# Ranking nanobody variants against an anti-sigma factor antagonist

The starting design is a nanobody that rests all three of its CDR loops on a mostly helical surface of its target, an anti-sigma factor antagonist from Deferribacterales. All structures and mutation effects here are inferred by computation, not measured.

Target: MNVKNVNGKNVAYLEGEINAQTGAQVKAEINTLLNKGDSVILSFKSVVYMNSSGLREIIDLFKTASKNKKEVSLCDMNSDIREMFSFTGLDKVFKIYDTEAAAIG

Starting design: DVQLVESGGGLVQAGGSLRLSCAASGFTDDYGVYYWGRQAPGKGREWVSGINDYVGYTAYASSVKGRFTISRDNAKNTLYLQMNNLKPEDTALYYCARLDLGDDGNFDWYWGQGTQVTVSS

Structure prediction before any mutation:
């Protein structure tokens, strides 16, 4: 997973399919990153697909971050993934930005 | 044998309060998202409020924000909707719902039958 610091903020670039296995790997890597910092932005720019198992892993990493007072925000979702957050109601819970620039602020 | 059962509806005067309950049973997975919705006579379904078990985050439709409070008692597997300062336009069949994020890669919705709330002027 590629991570860049942009204007003092860490942006992690997810890619491909997010499922049970790849989502667990993302969760582990982001948790390690958050041990060293206060926040992370997850870019979905190169993510083509996510299923409910993958979404569970994203929820778990968000829950851990929230418990530890760390911030996780999301950006650059394609329309199918954005709709998934909409029909699950999780767009009411997660900080979701249309673009990386918006997430950075 | 998954089940959602609402209760606590009734007739109340405008300005009054009611507390709705939704008893959830048969769910063994912690990856559920709970909702309250409503359907007024002759109208479509309206999302009212949701709660994410994972972080205790809550969300509300703008029409009820500040008047309604969603909560959950995990020990009793019960979802609540505290409705204060009720208005005639809050008259509807109120139902709870749960979305399961399956570990098999699928999403599954479960719905209660609803409880009627009638707010008189």
């Amino acid at each position: 997973m590629n991570v860049k610091n942009v204007n003092g903020k860490n942006v992690a670039y997810l890619e491909g399919e997010i499922n049970a296995q790849t989502g667990a790997q993302v969760k582990a890597e982001i948790n390690t990153l958050l041990n060293k910092g206060d926040s992370v932005i997850l870019s979905f720019k190169s993510v083509v697909y996510m299923n409910s198992s993958g979404l569970r892993e994203i929820i778990d990493l968000f829950k851990t971050a929230s418990k530890n007072k760390k911030e996780v925000s999301l950006c650059d979702m394609n329309s199918d993934i954005r709709e998934m957050f909409s029909f699950t109601g999780l767009d009411k819970v997660f900080k979701i930005y249309d673009t990386e620039a918006a997430a950075i602020g | 044998d998954v089940q959602l059962v609402e209760s606590g509806g009734g007739l109340v005067q405008a300005g009054g309060s009611l507390r709705l309950s939704c008893a959830a049973s048969g769910f063994t997975d912690d990856y559920g998202v709970y909702y309250w919705g409503r359907q007024a006579p002759g109208k479509g379904r309206e999302w009212v409020s949701g709660i994410n078990d994972y972080v205790g985050y809550t969300a509300y439709a703008s029409s009820v924000k500040g008047r309604f409070t969603i909560s959950r008692d995990n020990a009793k597997n019960t979802l609540y909707l505290q409705m204060n300062n009720l208005k005639p336009e809050d008259t509807a069949l109120y139902y709870c719902a749960r979305l399961d994020l399956g570990d098999d890669g699928n999403f599954d919705w479960y719905w209660g039958q609803g409880t009627q709330v009638t707010v008189s002027s």

Residues are numbered sequentially along each chain, not by an antibody scheme.

In CDR1, Asp29 forms a salt bridge with target Arg56, and Tyr31 lies against target Arg56 and Asp60. CDR2 covers target Ile59, Phe62, Lys63, Lys92 and Val93. CDR3 hydrogen-bonds through its backbone to target Ser52, Ser53 and Arg56, while its Leu99, Leu101 and Phe107 meet a largely nonpolar patch that includes target Leu55, Met84, Phe87 and Thr88.

Each candidate makes one mutation in the working design, the best binder so far, and is compared with it.

## 1. p.Asn106Ser

The CDR3 mutation p.Asn106Ser is predicted to be deleterious and is dropped. The backbone of Asn106 hydrogen-bonds to target Ser52, but the serine variant cannot be placed reliably on the target. Asparagine may help shape the loop that presents this bond.

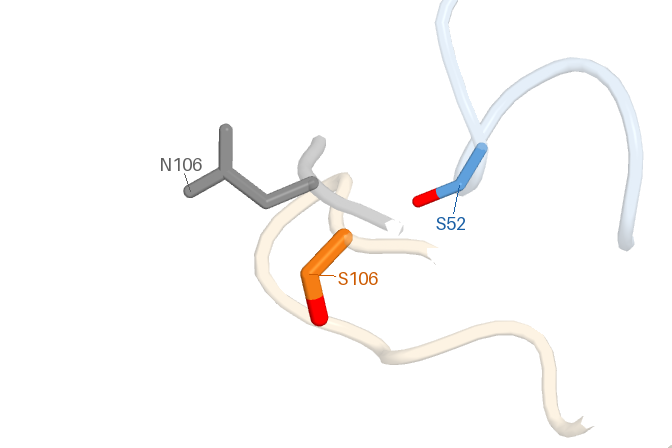
Close-up of p.Asn106Ser with target Ser52, showing the old side chain in gray, the new one in orange and the target in blue. Only one of the repeated predictions is pictured each time, with dashes for its possible hydrogen bonds; only those that persist from model to model count as bonds in the text.

## 2. p.Tyr54Phe

With p.Tyr54Phe in CDR2, the candidate is predicted to bind better and becomes the working design. Tyr54 touches target Ile59 and Lys63, whereas Phe54 touches Ile59 and Leu90. Losing the hydroxyl probably suits the ring to these nonpolar neighbours. Elsewhere, target Thr88 trades its contact with binder Leu99 for one with Val33, and its backbone gains a hydrogen bond with binder Asn52.

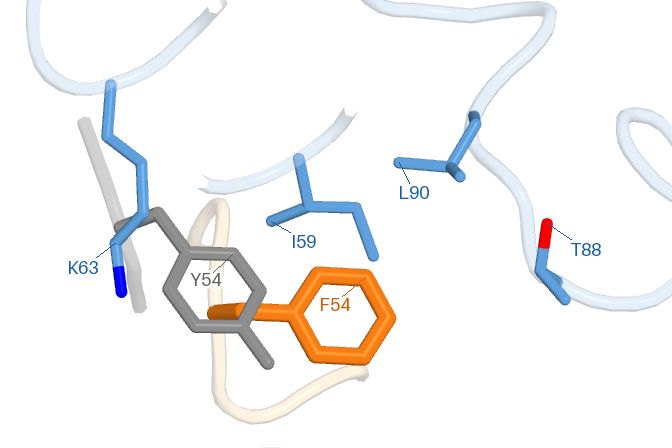
The p.Tyr54Phe site with target Ile59, Lys63, Thr88 and Leu90.

## 3. p.Trp109Phe

In CDR3, p.Trp109Phe is predicted to be neutral, so Trp109 stays. Neither ring keeps a stable contact with the target here, which may be why the size difference matters little.

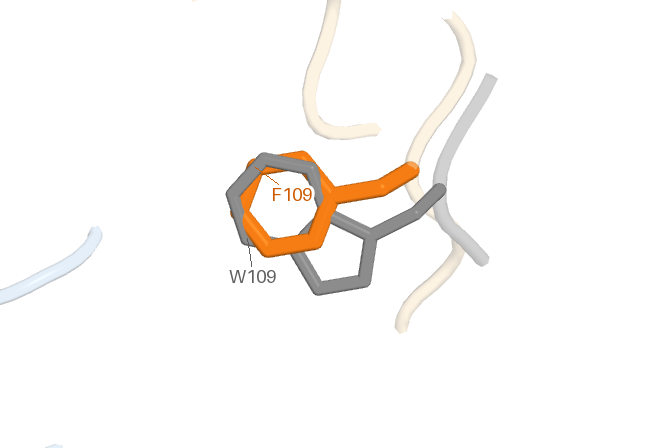
The p.Trp109Phe site, with no target residue near enough to draw.

## 4. p.Phe107Leu

The p.Phe107Leu candidate underperforms in silico by a wide margin and is set aside. From CDR3, Phe107 spans target Asn51, Ser52, Leu55, Met84 and Phe87. Leucine reaches only Ser52, although binder Ala59 picks up target Lys92. Hydrophobicity alone seems insufficient without the broad, flat ring.

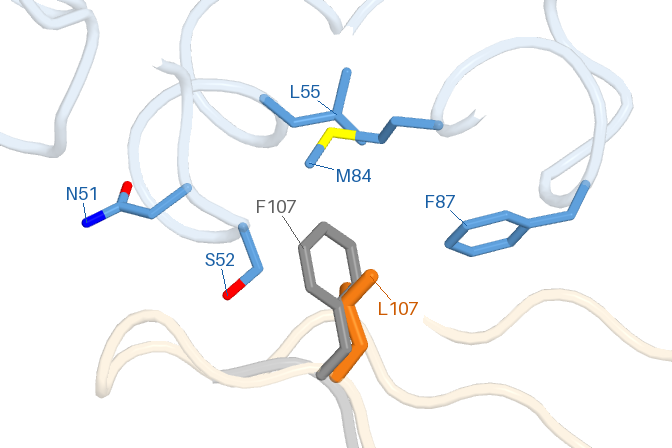
The p.Phe107Leu site with target Asn51, Ser52, Leu55, Met84 and Phe87.

## 5. p.Gly102Asp

The predicted effect of p.Gly102Asp in CDR3 is negative, and glycine is retained. Both residues hydrogen-bond through their backbone to target Ser52, so the contacts do not explain the difference.

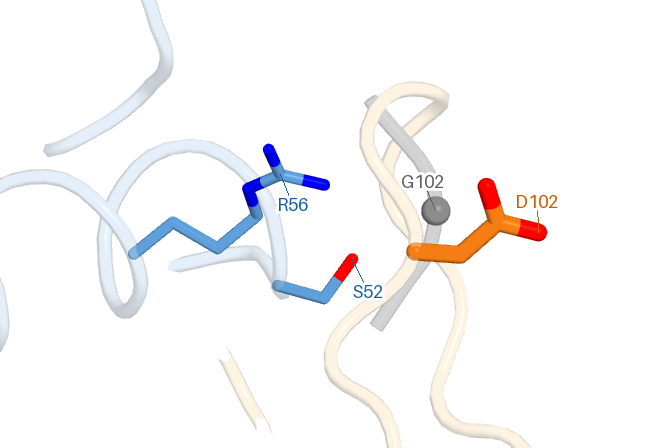
The p.Gly102Asp site with target Ser52 and Arg56.

## 6. p.Leu101Asp

With p.Leu101Asp in CDR3, the nanobody is predicted to bind far worse, so leucine stays. Leu101 rests against target Leu55 and Arg56, and its backbone hydrogen-bonds to that arginine. The variant has no dependable modelled position. Despite the nearby positive charge, burying a carboxylate beside target Leu55 is probably costly.

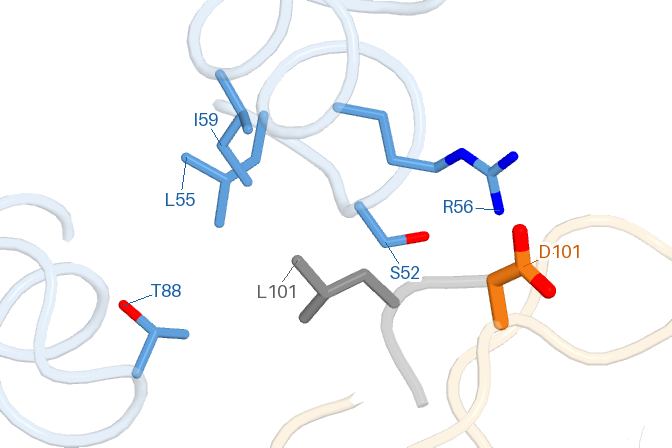
The p.Leu101Asp variant laid onto the earlier pose, with target Ser52, Leu55, Arg56, Ile59 and Thr88.

## 7. p.Asp30Trp

The CDR1 mutation p.Asp30Trp is predicted to be strongly deleterious and is not kept. In the working design, Asp30 forms a salt bridge with target Lys63. Tryptophan finds no lasting partner, though binder Leu99 regains target Thr88. The lost charge pair is a likely contributor, and the added bulk may be another.

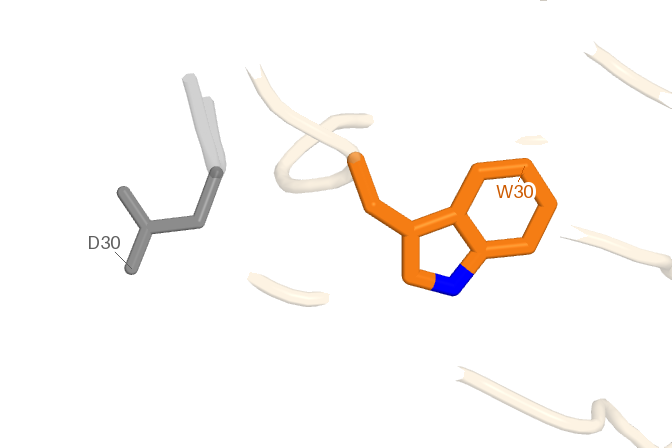
The p.Asp30Trp site with the old binder laid onto the new pose and no target residue near enough to draw.

## 8. p.Gly56Pro

The p.Gly56Pro candidate outperforms the working design in silico and replaces it. Neither residue at this CDR2 position holds a contact with the target, so contacts offer no explanation. Proline restricts the backbone and might steady the loop in a useful shape.

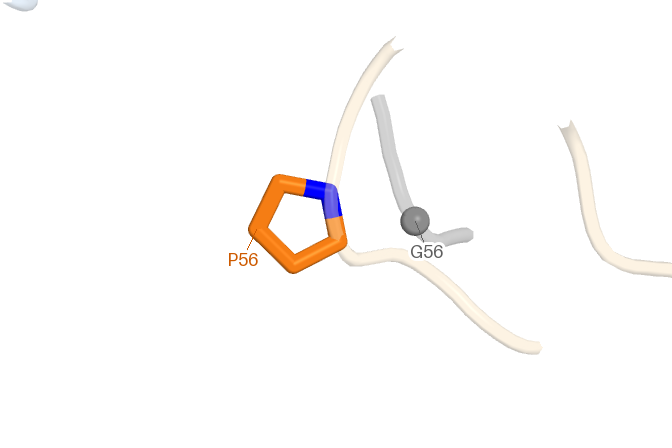
The p.Gly56Pro site, with no target residue near enough to draw.

## 9. p.Tyr35Arg

The modelled interface fares about the same with p.Tyr35Arg in CDR1, and tyrosine remains. Tyr35 now hydrogen-bonds to the backbone of target Phe87, and arginine does likewise. Either long hydrogen-bond donor can apparently fill this role.

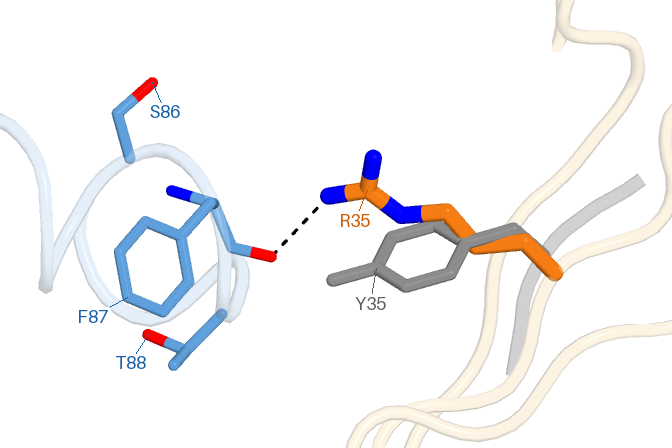
The p.Tyr35Arg site with target Ser86, Phe87 and Thr88.

## 10. p.Gly102Asp

On the design carrying Pro56, p.Gly102Asp is again predicted to be deleterious and is left out. The backbone bond to target Ser52 persists, leaving the cause unclear. This stretch of CDR3 may need glycine's conformational freedom, or may tolerate another negative charge poorly beside binder Asp103.

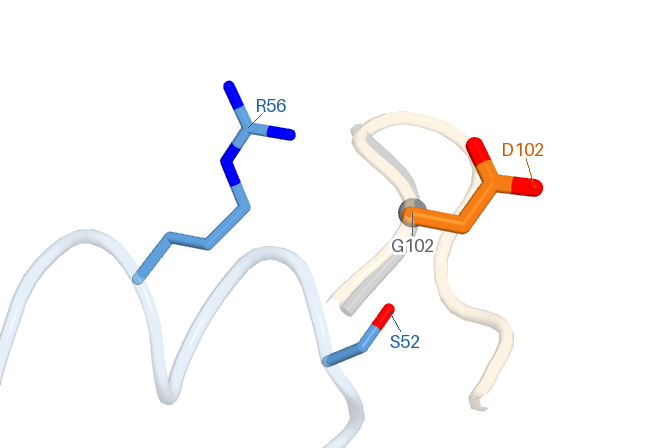
The p.Gly102Asp site with target Ser52 and Arg56.

## 11. p.Leu99Ala

The modelled interface deteriorates with p.Leu99Ala, so CDR3 keeps its leucine. At this stage Leu99 touches target Phe87 and Thr88, and the shorter alanine holds neither. Binder Trp109 gains target Phe87, while binder Phe107 loses target Asn51. Leucine's length seems useful for filling this space.

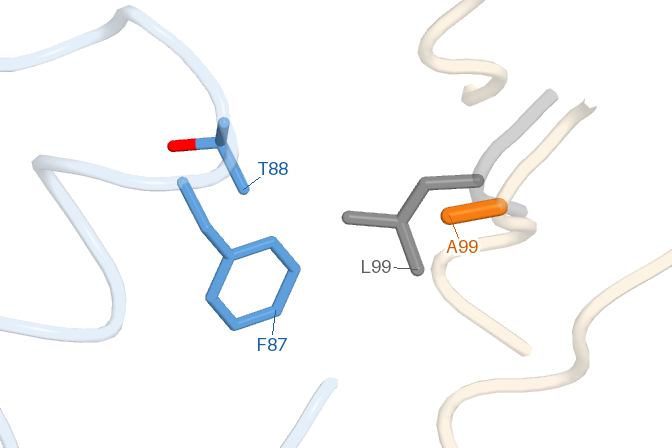
The p.Leu99Ala site with target Phe87 and Thr88.

## 12. p.Tyr31Arg

For p.Tyr31Arg in CDR1, the predicted effect is strongly negative, and the candidate is discarded. Tyr31 lies against target Arg56 and Asp60 and hydrogen-bonds to the latter. Arginine forms a salt bridge with Asp60 but still presses against Arg56, bringing positive charges together. That repulsion, perhaps with the loss of the ring, appears to outweigh the new bridge.

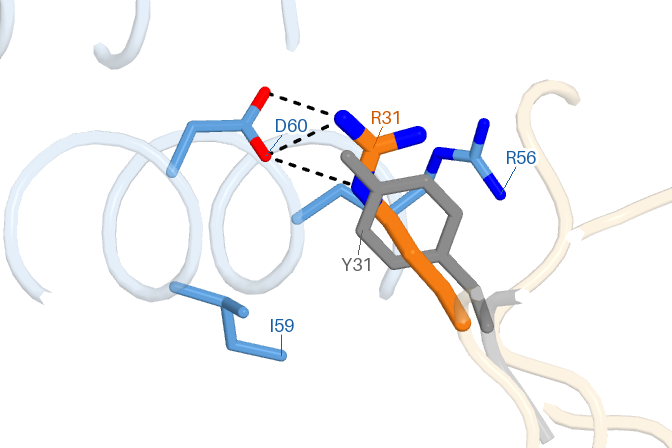
The p.Tyr31Arg site with target Arg56, Ile59 and Asp60.

## 13. p.Asn52Phe

The CDR2 mutation p.Asn52Phe is predicted to be beneficial and is carried forward. Binder Asn52 only grazes target Thr88 by now, whereas phenylalanine settles against target Gly89, Leu90 and Val93. Covering this nonpolar patch plausibly outweighs the packing lost elsewhere, between binder Val33, Leu101 and Phe107 and target Thr88, Arg56 and Asn51, respectively.

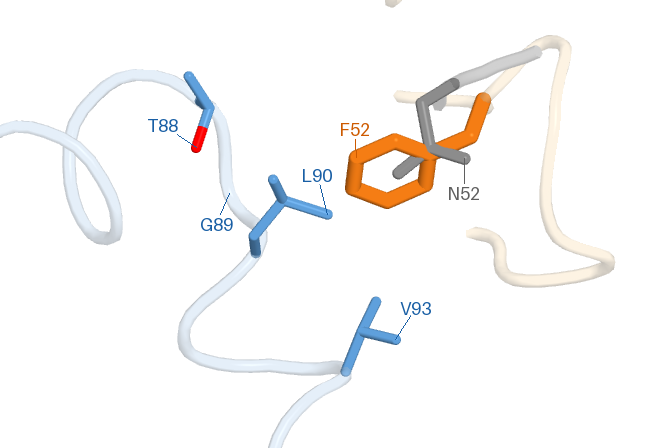
The p.Asn52Phe site with target Thr88, Gly89, Leu90 and Val93.

## 14. p.Phe107Asn

The p.Phe107Asn candidate is predicted to bind much worse and is rejected. The CDR3 ring's packing against target Ser52, Leu55, Met84 and Phe87 gives way to a hydrogen bond to the Ser52 backbone. Other contacts shift too: binder Tyr35 and Trp47 gain packing, Val55 and Leu99 lose some, and Asp29 loses its bridge to target Arg56. A small polar group seems a poor match for this hydrophobic surface.

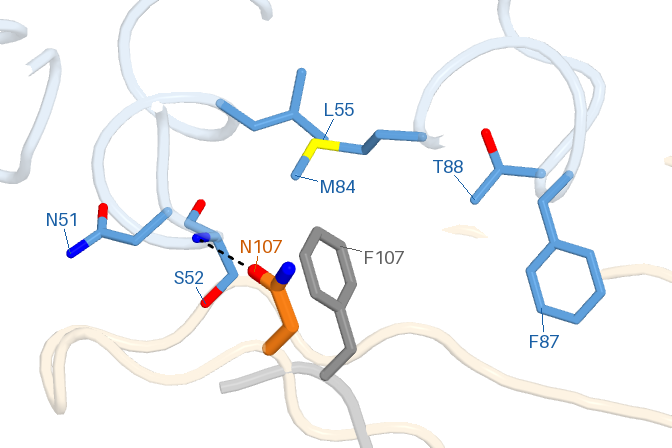
The p.Phe107Asn site with target Asn51, Ser52, Leu55, Met84, Phe87 and Thr88.

## 15. p.Asp29Phe

In CDR1, p.Asp29Phe has a negative predicted effect, so aspartate stays. The salt bridge to target Arg56 disappears, and phenylalanine makes no consistent contact in return. Binder Trp47 and Phe107 gain target Lys92 and Asn51, respectively, but the charge pair appears to be worth more.

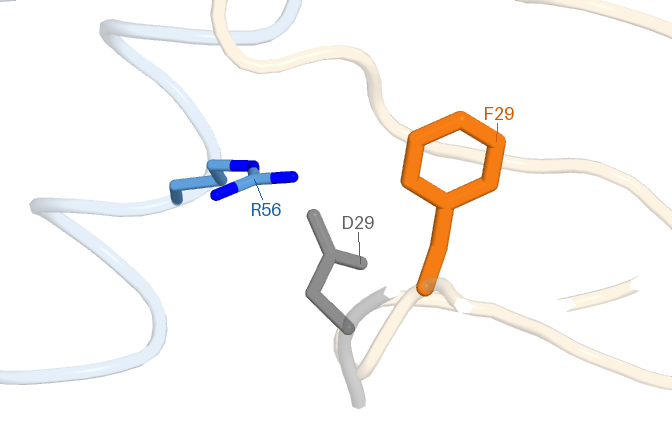
The p.Asp29Phe site with target Arg56.

## 16. p.Phe107Lys

With p.Phe107Lys, the candidate underperforms severely in silico, and the working design is unchanged. Phe107 covers target Ser52, Leu55, Met84 and Phe87, whereas the lysine variant's placement is too uncertain to assign contacts. As with leucine and asparagine, the missing ring is the likely cause, and burying a charge could add to the cost.

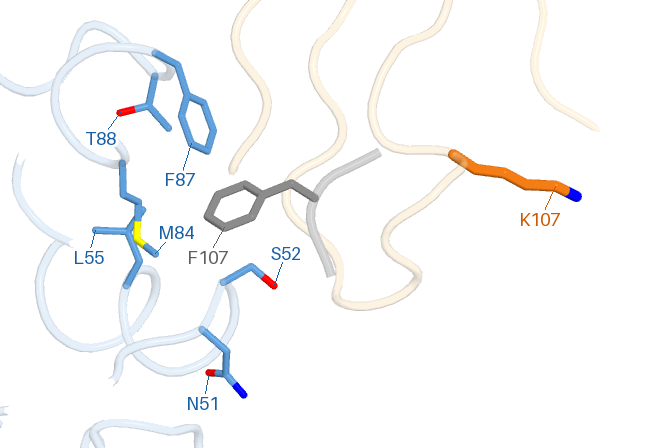
The p.Phe107Lys variant laid onto the earlier pose, with target Asn51, Ser52, Leu55, Met84, Phe87 and Thr88.

## 17. p.Trp109Phe

When p.Trp109Phe is made alongside binder Pro56 and Phe52, the modelled interface improves, and the mutation is kept. Trp109 has no stable target partner, but Phe109 meets target Phe87. Binder Tyr31 gains target Ile59, and framework Trp47 gains target Gly89 and Lys92. Meanwhile, binder Tyr35 loses its bond to the target Phe87 backbone, and binder Val55 leaves target Val93.

The same mutation is predicted to be neutral in candidate 3, so the intervening CDR2 changes may position the binder to use the smaller ring.

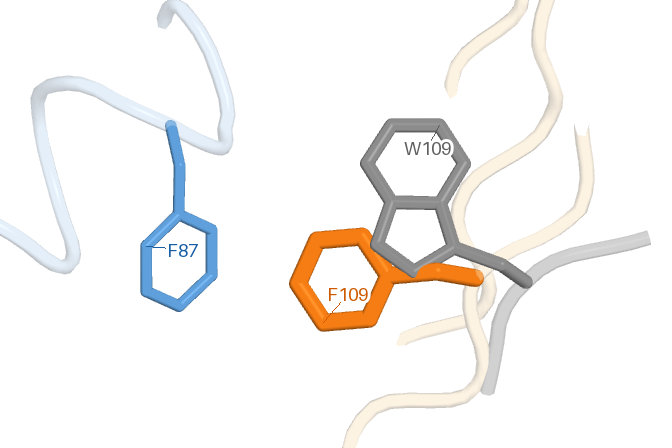
The p.Trp109Phe site with target Phe87.

## 18. p.Leu101Met

The CDR3 mutation p.Leu101Met is predicted to be deleterious and is not adopted. Methionine preserves leucine's contact with target Leu55 and backbone bond to Arg56, and also reaches target Ile59, Thr88 and Leu90. Binder Asp103 gains target Arg56, while binder Trp47 and Tyr57 lose target Gly89 and Phe62, respectively. These contacts do not clearly explain the result, though the more flexible chain may be costlier to hold in place.

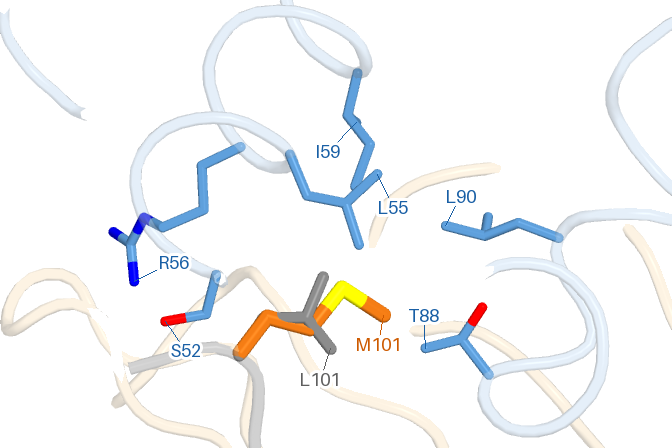
The p.Leu101Met site with target Ser52, Leu55, Arg56, Ile59, Thr88 and Leu90.

## What this target wants from a binder

The best design overall is candidate 17, which combines p.Asn52Phe, p.Tyr54Phe, p.Gly56Pro and p.Trp109Phe. It is predicted to bind far better than the start, with a confidently modelled interface.

Final design: DVQLVESGGGLVQAGGSLRLSCAASGFTDDYGVYYWGRQAPGKGREWVSGIFDFVPYTAYASSVKGRFTISRDNAKNTLYLQMNNLKPEDTALYYCARLDLGDDGNFDFYWGQGTQVTVSS

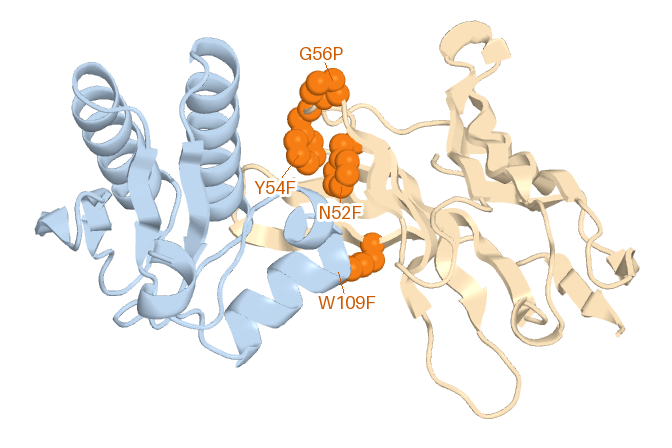
The whole final complex, with the target pale blue, the binder pale orange and side chains that differ from the start as orange spheres.

The predictions favor well-fitted hydrophobic side chains on the target's nonpolar surface. In CDR3, that means Phe107 over target Leu55, Met84 and Phe87, supported by Leu99, Leu101 and, with the CDR2 changes present, Phe109. In CDR2, it means Phe52 and Phe54 around target Leu90, with Pro56 possibly steadying the loop.

At the polar contacts, they favor binder Asp29 and Tyr31 facing target Arg56 and Asp60. Binder Asp30 is preferred to tryptophan, although its salt bridge is not among the final contacts. Binder Gly102 and Asn106 are favored where the CDR3 backbone follows target Ser52 and Ser53, while binder position 35 accepts tyrosine or arginine in the setting tested.

The predictions disfavor removing the ring at binder position 107, shortening Leu99, replacing Leu101 with a charged or more flexible chain, swapping the CDR1 aspartates for aromatics, and placing a positive charge beside target Arg56.